Client: My target is an HxlR family transcriptional regulator: MKLEDNLVLSDQCVEQILAIKDTMELITGKWKILIVVTLLLNGTMRFMELKKALNGIASKKLSKDLQDLEINKLINRKVVKSKPITVEYSITEHGRSLDNLIAELMDWGLNHRKKIIKS

The starting minibinder is: SGLSEMQLAFLIFGLKVLKRRFGLSAETAERMKEALTEEGRRRRRNGEPFTVDDLVDVIAEVDPSLSPETLAKIKEVLEDMLPLFNENFGDFDN

Predicted structure:
Amino acid sequence: MKLEDNLVLSDQCVEQILAIKDTMELITGKWKILIVVTLLLNGTMRFMELKKALNGIASKKLSKDLQDLEINKLINRKVVKSKPITVEYSITEHGRSLDNLIAELMDWGLNHRKKIIKS
Amino acid sequence: SGLSEMQLAFLIFGLKVLKRRFGLSAETAERMKEALTEEGRRRRRNGEPFTVDDLVDVIAEVDPSLSPETLAKIKEVLEDMLPLFNENFGDFDN
Repeated sequence: MKLEDNLVLSDQCVEQILAIKDTMELITGKWKILIVVTLLLNGTMRFMELKKALNGIASKKLSKDLQDLEINKLINRKVVKSKPITVEYSITEHGRSLDNLIAELMDWGLNHRKKIIKS
Repeated sequence: SGLSEMQLAFLIFGLKVLKRRFGLSAETAERMKEALTEEGRRRRRNGEPFTVDDLVDVIAEVDPSLSPETLAKIKEVLEDMLPLFNENFGDFDN
């Protein structure tokens, strides 16, 4: 979504706003952050291991979110020739860079919950 | 009983929050992560539960300079993380 120009915005300001939007689209939703955290902590995992770890996710949703993460270079996908053929997923160096962002979201969420639950 | 594998992973990732809130050095936080990961692996192999109290005990072993008061605050933060996880993931094996 582009911002409406009610004031003069520099090209740099517009680029920064679009970058935030891209980040939000990447991490929005319940499962993508959880997939990333799971891979950050457990290393390489197969599809069914991820599905079990992410209790309640449908296979189609997991497959879609993994595809989105792979397209964005956040995870690696490797086909392992076994019987049956399996697919392994691992975090990339780029995906690992989300580490601090996810921690900030967790911290903010904890503080937020305390404010709204206790009020 | 003890933490599920995913609950433990979530709390270990939460060490980054503890590092900031309690002023832990990066080296100390990394040593805590390594110790908790290894203890979790050991307990899983042996069928032993791993509770939040056990997690705090490992943290205390890694950094003996932490006061009992600070450890109690650390425990409270870890316990607050569990509802955050449970609401988003639910029971892992259920």

What is the site like?

Consultant: All structures and outcomes here are computed, not measured. The target offers a largely helical, hydrophobic surface, including Leu34, Val37, Leu41, Met106 and Leu110, which binder helices 1 and 4 cover. Alongside lie the target's acidic Asp99, Glu104 and Asp107 and basic Arg113 and Lys114.

Client: With that binder as the baseline, what about mutating methionine 6 to glutamate and glutamate 87 to aspartate?

Consultant: Predicted binding is about the same, so the baseline stays. Binder position 6 lets go of target Ala53, while the shorter Asp87 keeps the salt bridge to target Arg113.

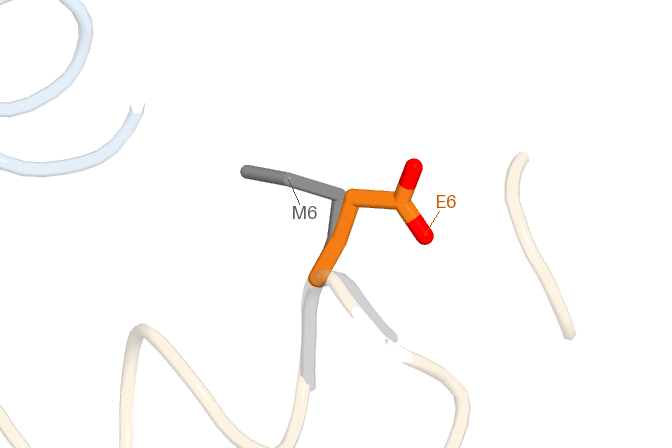
Methionine 6 to glutamate, with the old binder overlaid on the new pose: old side chains are gray, new ones orange, and target residues, when near enough to appear, blue. The close-ups each come from a single predicted structure, whose polar contacts are dashed; the discussion ignores those that don't recur across predictions.

Client: Methionine 81 to lysine and leucine 84 to methionine?

Consultant: This variant is expected to be a weaker binder. Both original helix 4 residues rest against target Met106 and Leu110, and the variant cannot be placed reliably. Disturbed hydrophobic packing is a plausible cause.

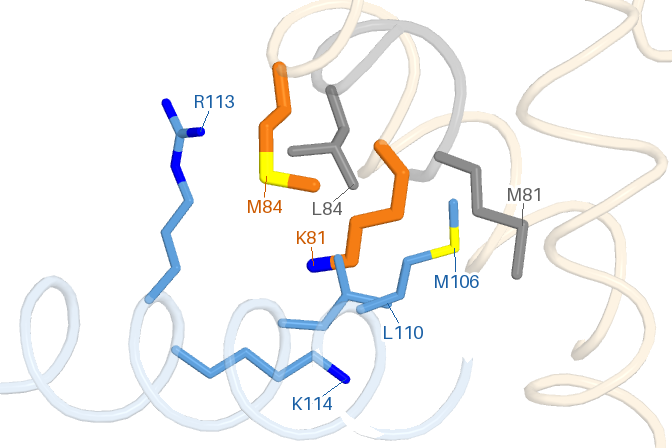
Methionine 81 to lysine and leucine 84 to methionine, near target Met106 and Leu110.

Client: Arginine 20 to lysine and aspartate 80 to asparagine?

Consultant: Expect comparable binding. Binder Lys20 still pairs with target Glu104 and Asp107. Asn80 gives up the salt bridge to target Lys114, which suggests that bridge is dispensable.

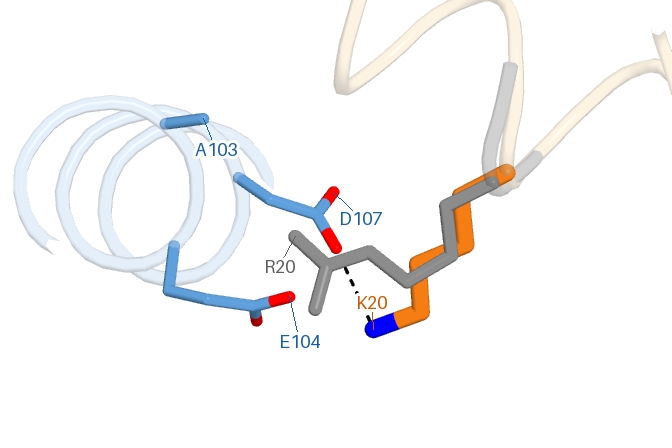
Arginine 20 to lysine, beside target Glu104 and Asp107.

Client: Methionine 81 to glutamate and proline 83 to glutamate?

Consultant: Predicted strength is essentially level, so the baseline stands. Binder Glu81 still lies against target Met106 and Leu110, and Glu83 gains a salt bridge to target Arg113. One mutation could be offsetting the other.

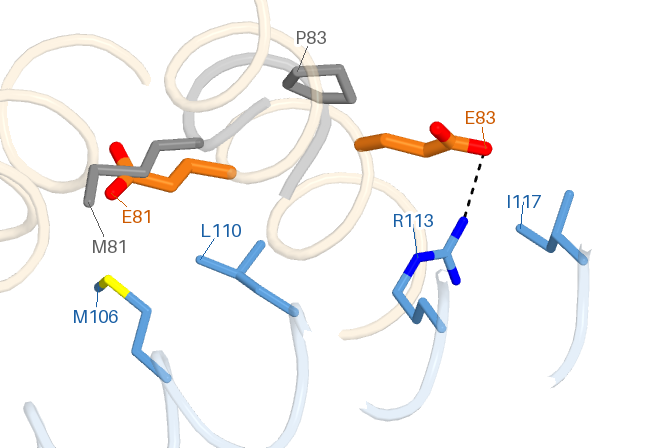
Methionine 81 and proline 83 to glutamate, with target Met106, Leu110 and Arg113.

Client: Proline 83 to glutamine and phenylalanine 92 to asparagine?

Consultant: A stronger binder is expected, and it becomes the baseline. Neither position makes much contact before or after, but target Lys30 now meets binder Phe89 and hydrogen-bonds to the backbone of binder Gly90. The end of helix 4 and the following loop may settle better.

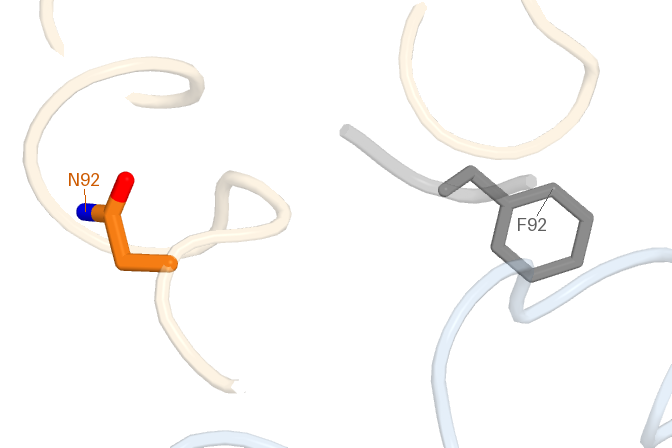
Phenylalanine 92 to asparagine, with the old binder overlaid on the new pose.

Client: Phenylalanine 89 to glutamate and aspartate 91 to phenylalanine?

Consultant: That pair is expected to give a weaker binder. Binder position 89 loses its packing against target Lys30 and Leu34, and 91 its hydrogen bond to target Asn55. Both make backbone hydrogen bonds to Lys30, apparently a poor exchange.

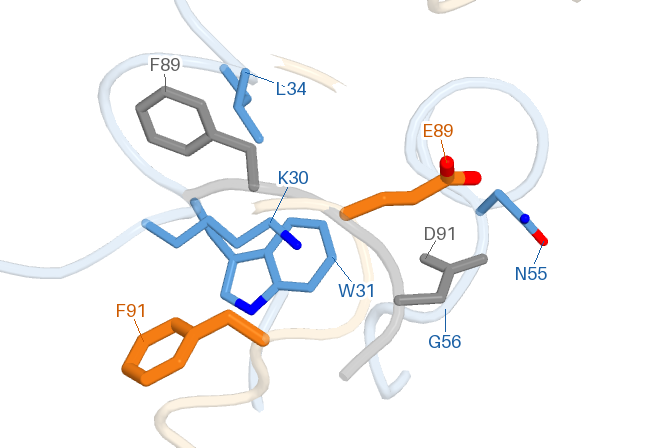
Phenylalanine 89 to glutamate and aspartate 91 to phenylalanine, near target Lys30, Leu34 and Asn55.

Client: Phenylalanine 13 to histidine and valine 17 to phenylalanine?

Consultant: Expect a far weaker binder, with no dependable placement. In the baseline, Phe13 nestles among target Val37, Asp99, Ile102 and Ala103, and Val17 meets target Met106 and Asp107. Histidine may be too polar, the new phenylalanine too bulky, or both.

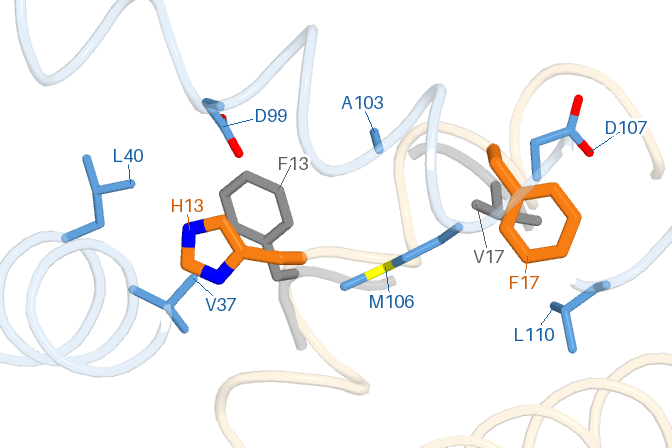
Phenylalanine 13 to histidine and valine 17 to phenylalanine, facing target Val37, Ala103 and Met106.

Client: Leucine 84 to alanine?

Consultant: This mutation alone is expected to make a weaker binder. The leucine reaches target Leu110 and Arg113, and without it the docking becomes uncertain. Alanine is probably too short to fill that space.

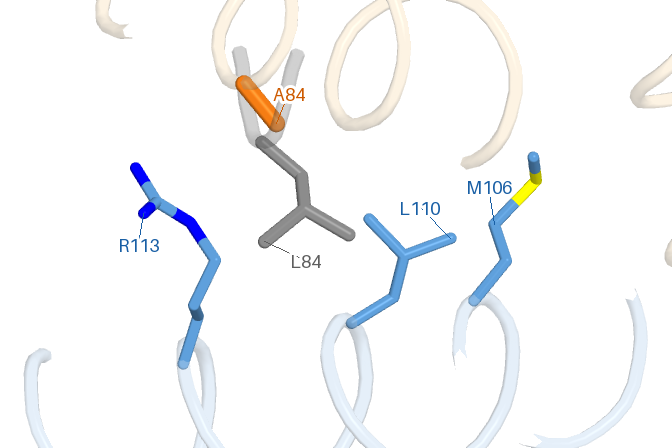
Leucine 84 to alanine, opposite target Met106, Leu110 and Arg113.

Client: Phenylalanine 13 to asparagine and methionine 81 to tyrosine?

Consultant: The prediction is a much weaker binder that finds no convincing fit. Losing the ring against target Val37 and Ile102 is a likely cause, though tyrosine could also crowd target Met106 and Leu110.

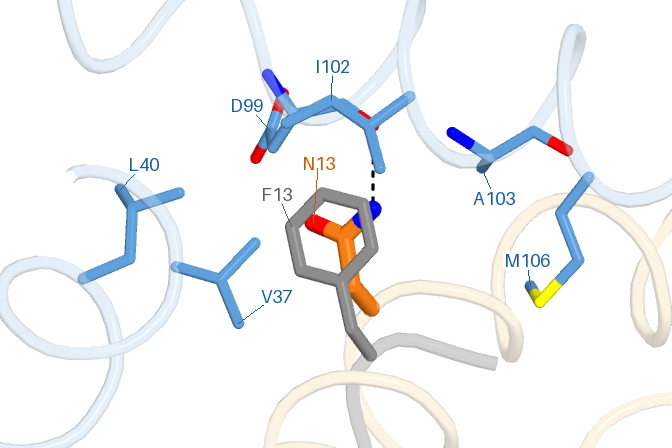
Phenylalanine 13 to asparagine, among target Val37, Ile102 and Ala103.

Client: Alanine 9 to leucine?

Consultant: This is expected to be a stronger binder and is carried forward. The helix 1 alanine only grazes target Val37 and Leu41, whereas leucine sits against Leu41, presumably burying more hydrophobic surface.

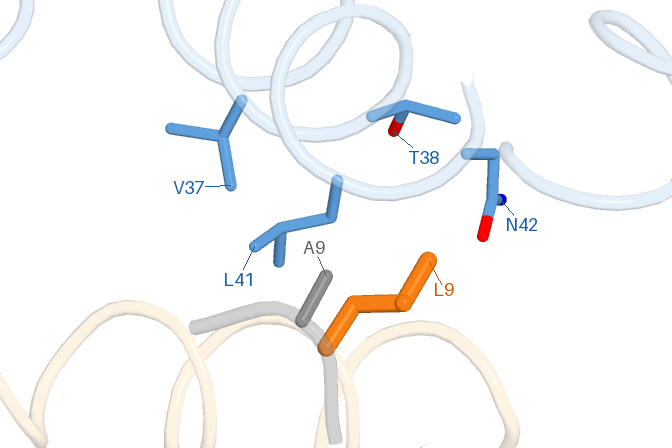
Alanine 9 to leucine, beside target Val37 and Leu41.

Client: Isoleucine 12 to leucine and glutamine 83 to aspartate?

Consultant: Together they are expected to yield a weaker binder. Binder Asp83 adds a salt bridge to target Arg113, but position 12 largely withdraws from target Leu41. The lost packing may outweigh the charge pairing.

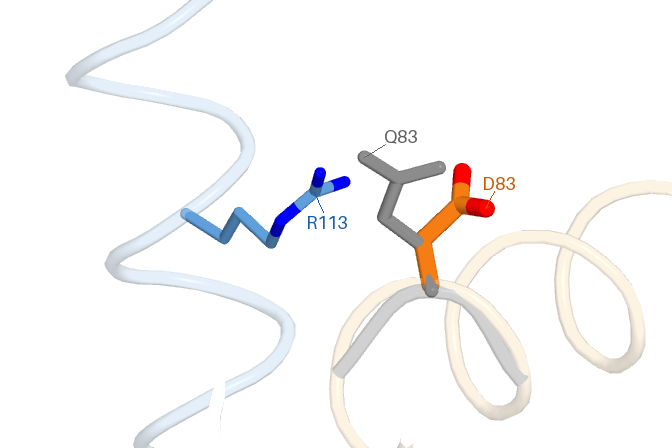
Glutamine 83 to aspartate, next to target Arg113.

Client: Isoleucine 12 to alanine and leucine 84 to valine?

Consultant: A far weaker binder is expected, and its position is uncertain. Both side chains shrink, probably loosening the hold of 12 on target Leu41 and of 84 on target Met106, Leu110 and Arg113.

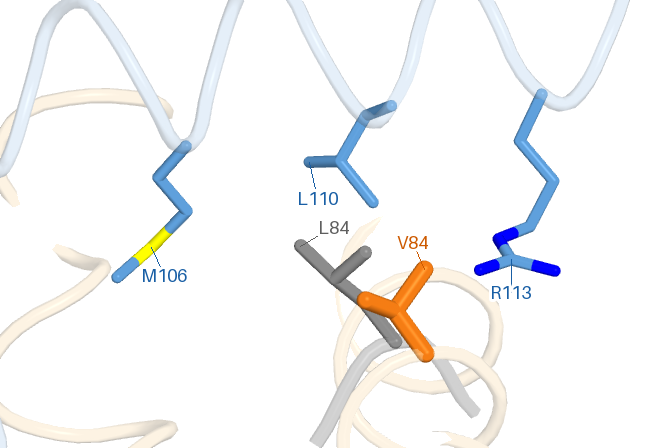
Leucine 84 to valine, with target Met106, Leu110 and Arg113.

Client: Phenylalanine 10 to tryptophan and glutamate 87 to aspartate?

Consultant: Expected to be a stronger binder, this variant becomes the baseline. Trp10 keeps the contact with target Met106, Asp87 adds packing to its bridge with target Arg113, and binder Phe85 regains target Leu34. The earlier pair containing Asp87 shows no gain, so the larger ring may be responsible, but no variant isolates it.

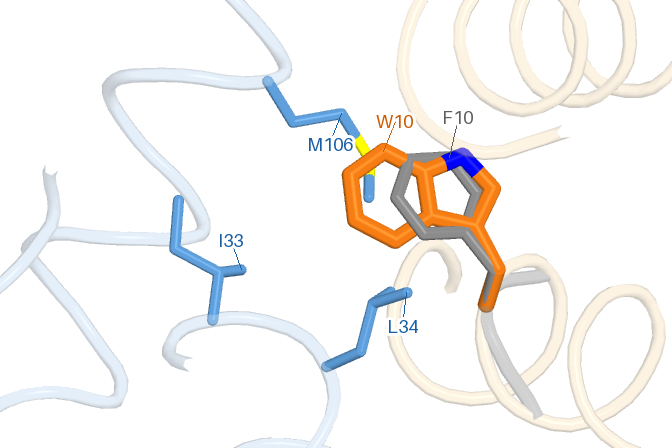
Phenylalanine 10 to tryptophan, near target Ile33, Leu34 and Met106.

Client: Lysine 16 to arginine and arginine 21 to glutamine?

Consultant: Expect a much weaker binder. Arg16 preserves the salt bridge to target Asp99, so suspicion falls on binder position 21. Arginine there pairs with target Asp107, leans on Leu110 and hydrogen-bonds to Asn111, while glutamine merely brushes Asp107.

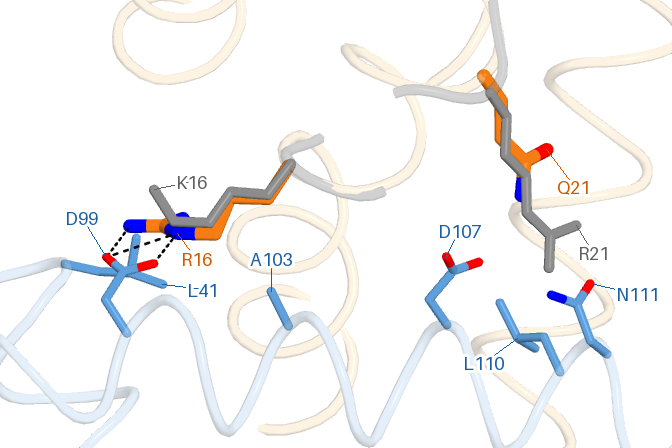
Lysine 16 to arginine and arginine 21 to glutamine, with target Asp99, Asp107 and Asn111.

Client: Lysine 33 to glutamate and phenylalanine 85 to proline?

Consultant: The variant is expected to be a far weaker binder. Glu33, on binder helix 2, makes more contact with target Leu41, but Pro85 loses target Leu34. Binder Phe89 also leaves Leu34 and Asp87 parts from target Arg113, suggesting that proline distorts helix 4.

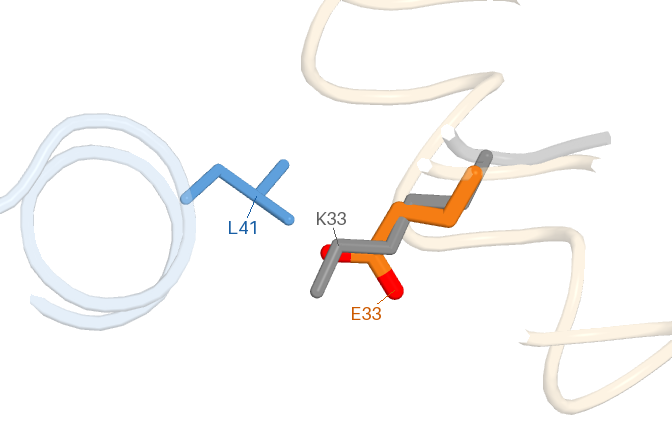
Lysine 33 to glutamate, beside target Leu41.

Client: Lysine 16 to proline and aspartate 87 to glutamate?

Consultant: A much weaker binder is predicted. Glu87 still bridges to target Arg113, but Pro16 forfeits the bridge to target Asp99, and binder Phe13 loses target Ala103 and Met106. Proline probably disrupts helix 1 as well as removing a charge.

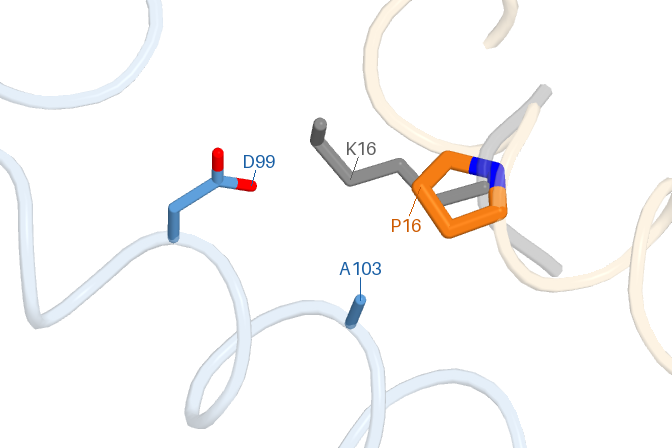
Lysine 16 to proline, opposite target Asp99 and Ala103.

Client: Methionine 6 to isoleucine and leucine 9 to tyrosine?

Consultant: These are expected to make a stronger binder, and both are kept. Ile6 retains target Leu34 and Leu54, and its backbone hydrogen-bonds to that of target Ala53. Tyr9 retains target Thr38 and Leu41 and adds a hydrogen bond to Asn42. Either mutation may help by adding a polar bond while preserving packing.

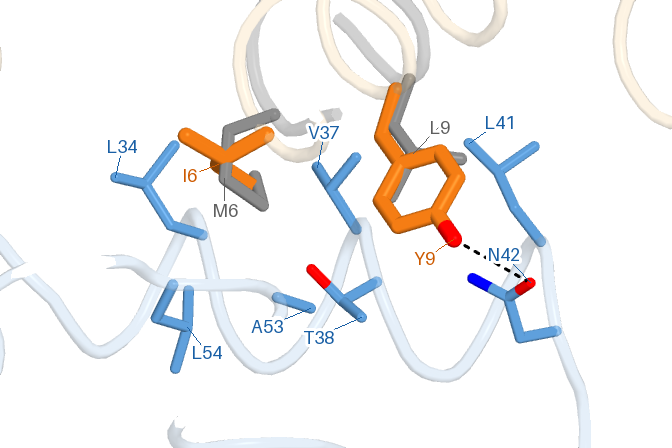
Methionine 6 to isoleucine and leucine 9 to tyrosine, with target Leu34, Leu41, Asn42 and Ala53.

Client: Which design comes out best?

Consultant: That last variant, expected to be a far stronger binder than the start: SGLSEIQLYWLIFGLKVLKRRFGLSAETAERMKEALTEEGRRRRRNGEPFTVDDLVDVIAEVDPSLSPETLAKIKEVLEDMLQLFNDNFGDNDN

Its interface is confidently modelled, and it carries the new Ile6, Tyr9, Trp10, Gln83, Asp87 and Asn92.

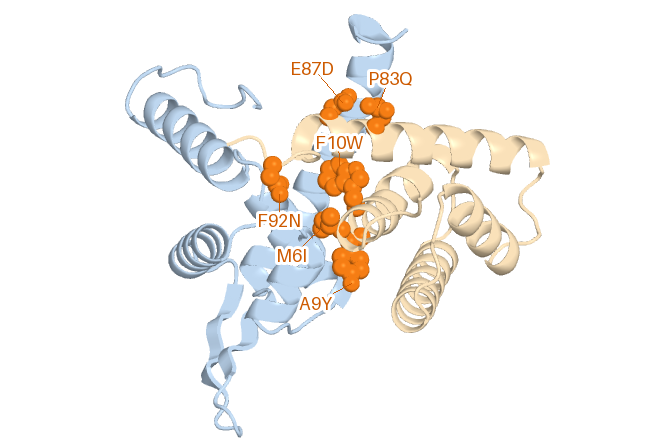
The final complex, with the target pale blue, the binder pale orange and side chains that differ from the start as orange spheres.

Client: So what does this target want from a binder?

Consultant: The predictions favor broad hydrophobic coverage from two intact helices. The clearest evidence is for a side chain larger than alanine at binder position 9, against target Leu41, and leucine at 84, against target Leu110. Paired mutations also point to isoleucines at 6 and 12, valine at 17, and aromatic rings at 9, 10, 13, 85 and 89.

Around that core, they favor positive charges at binder positions 16, 20 and 21, facing the target's acidic residues. Lysine and arginine both keep the bridges at 16 and 20, while arginine looks worth preserving at 21. An acid at 87 suits target Arg113. They argue against prolines at 16 or 85, smaller or polar replacements at 12, 13, 84 and 89, and trading packing for an extra salt bridge.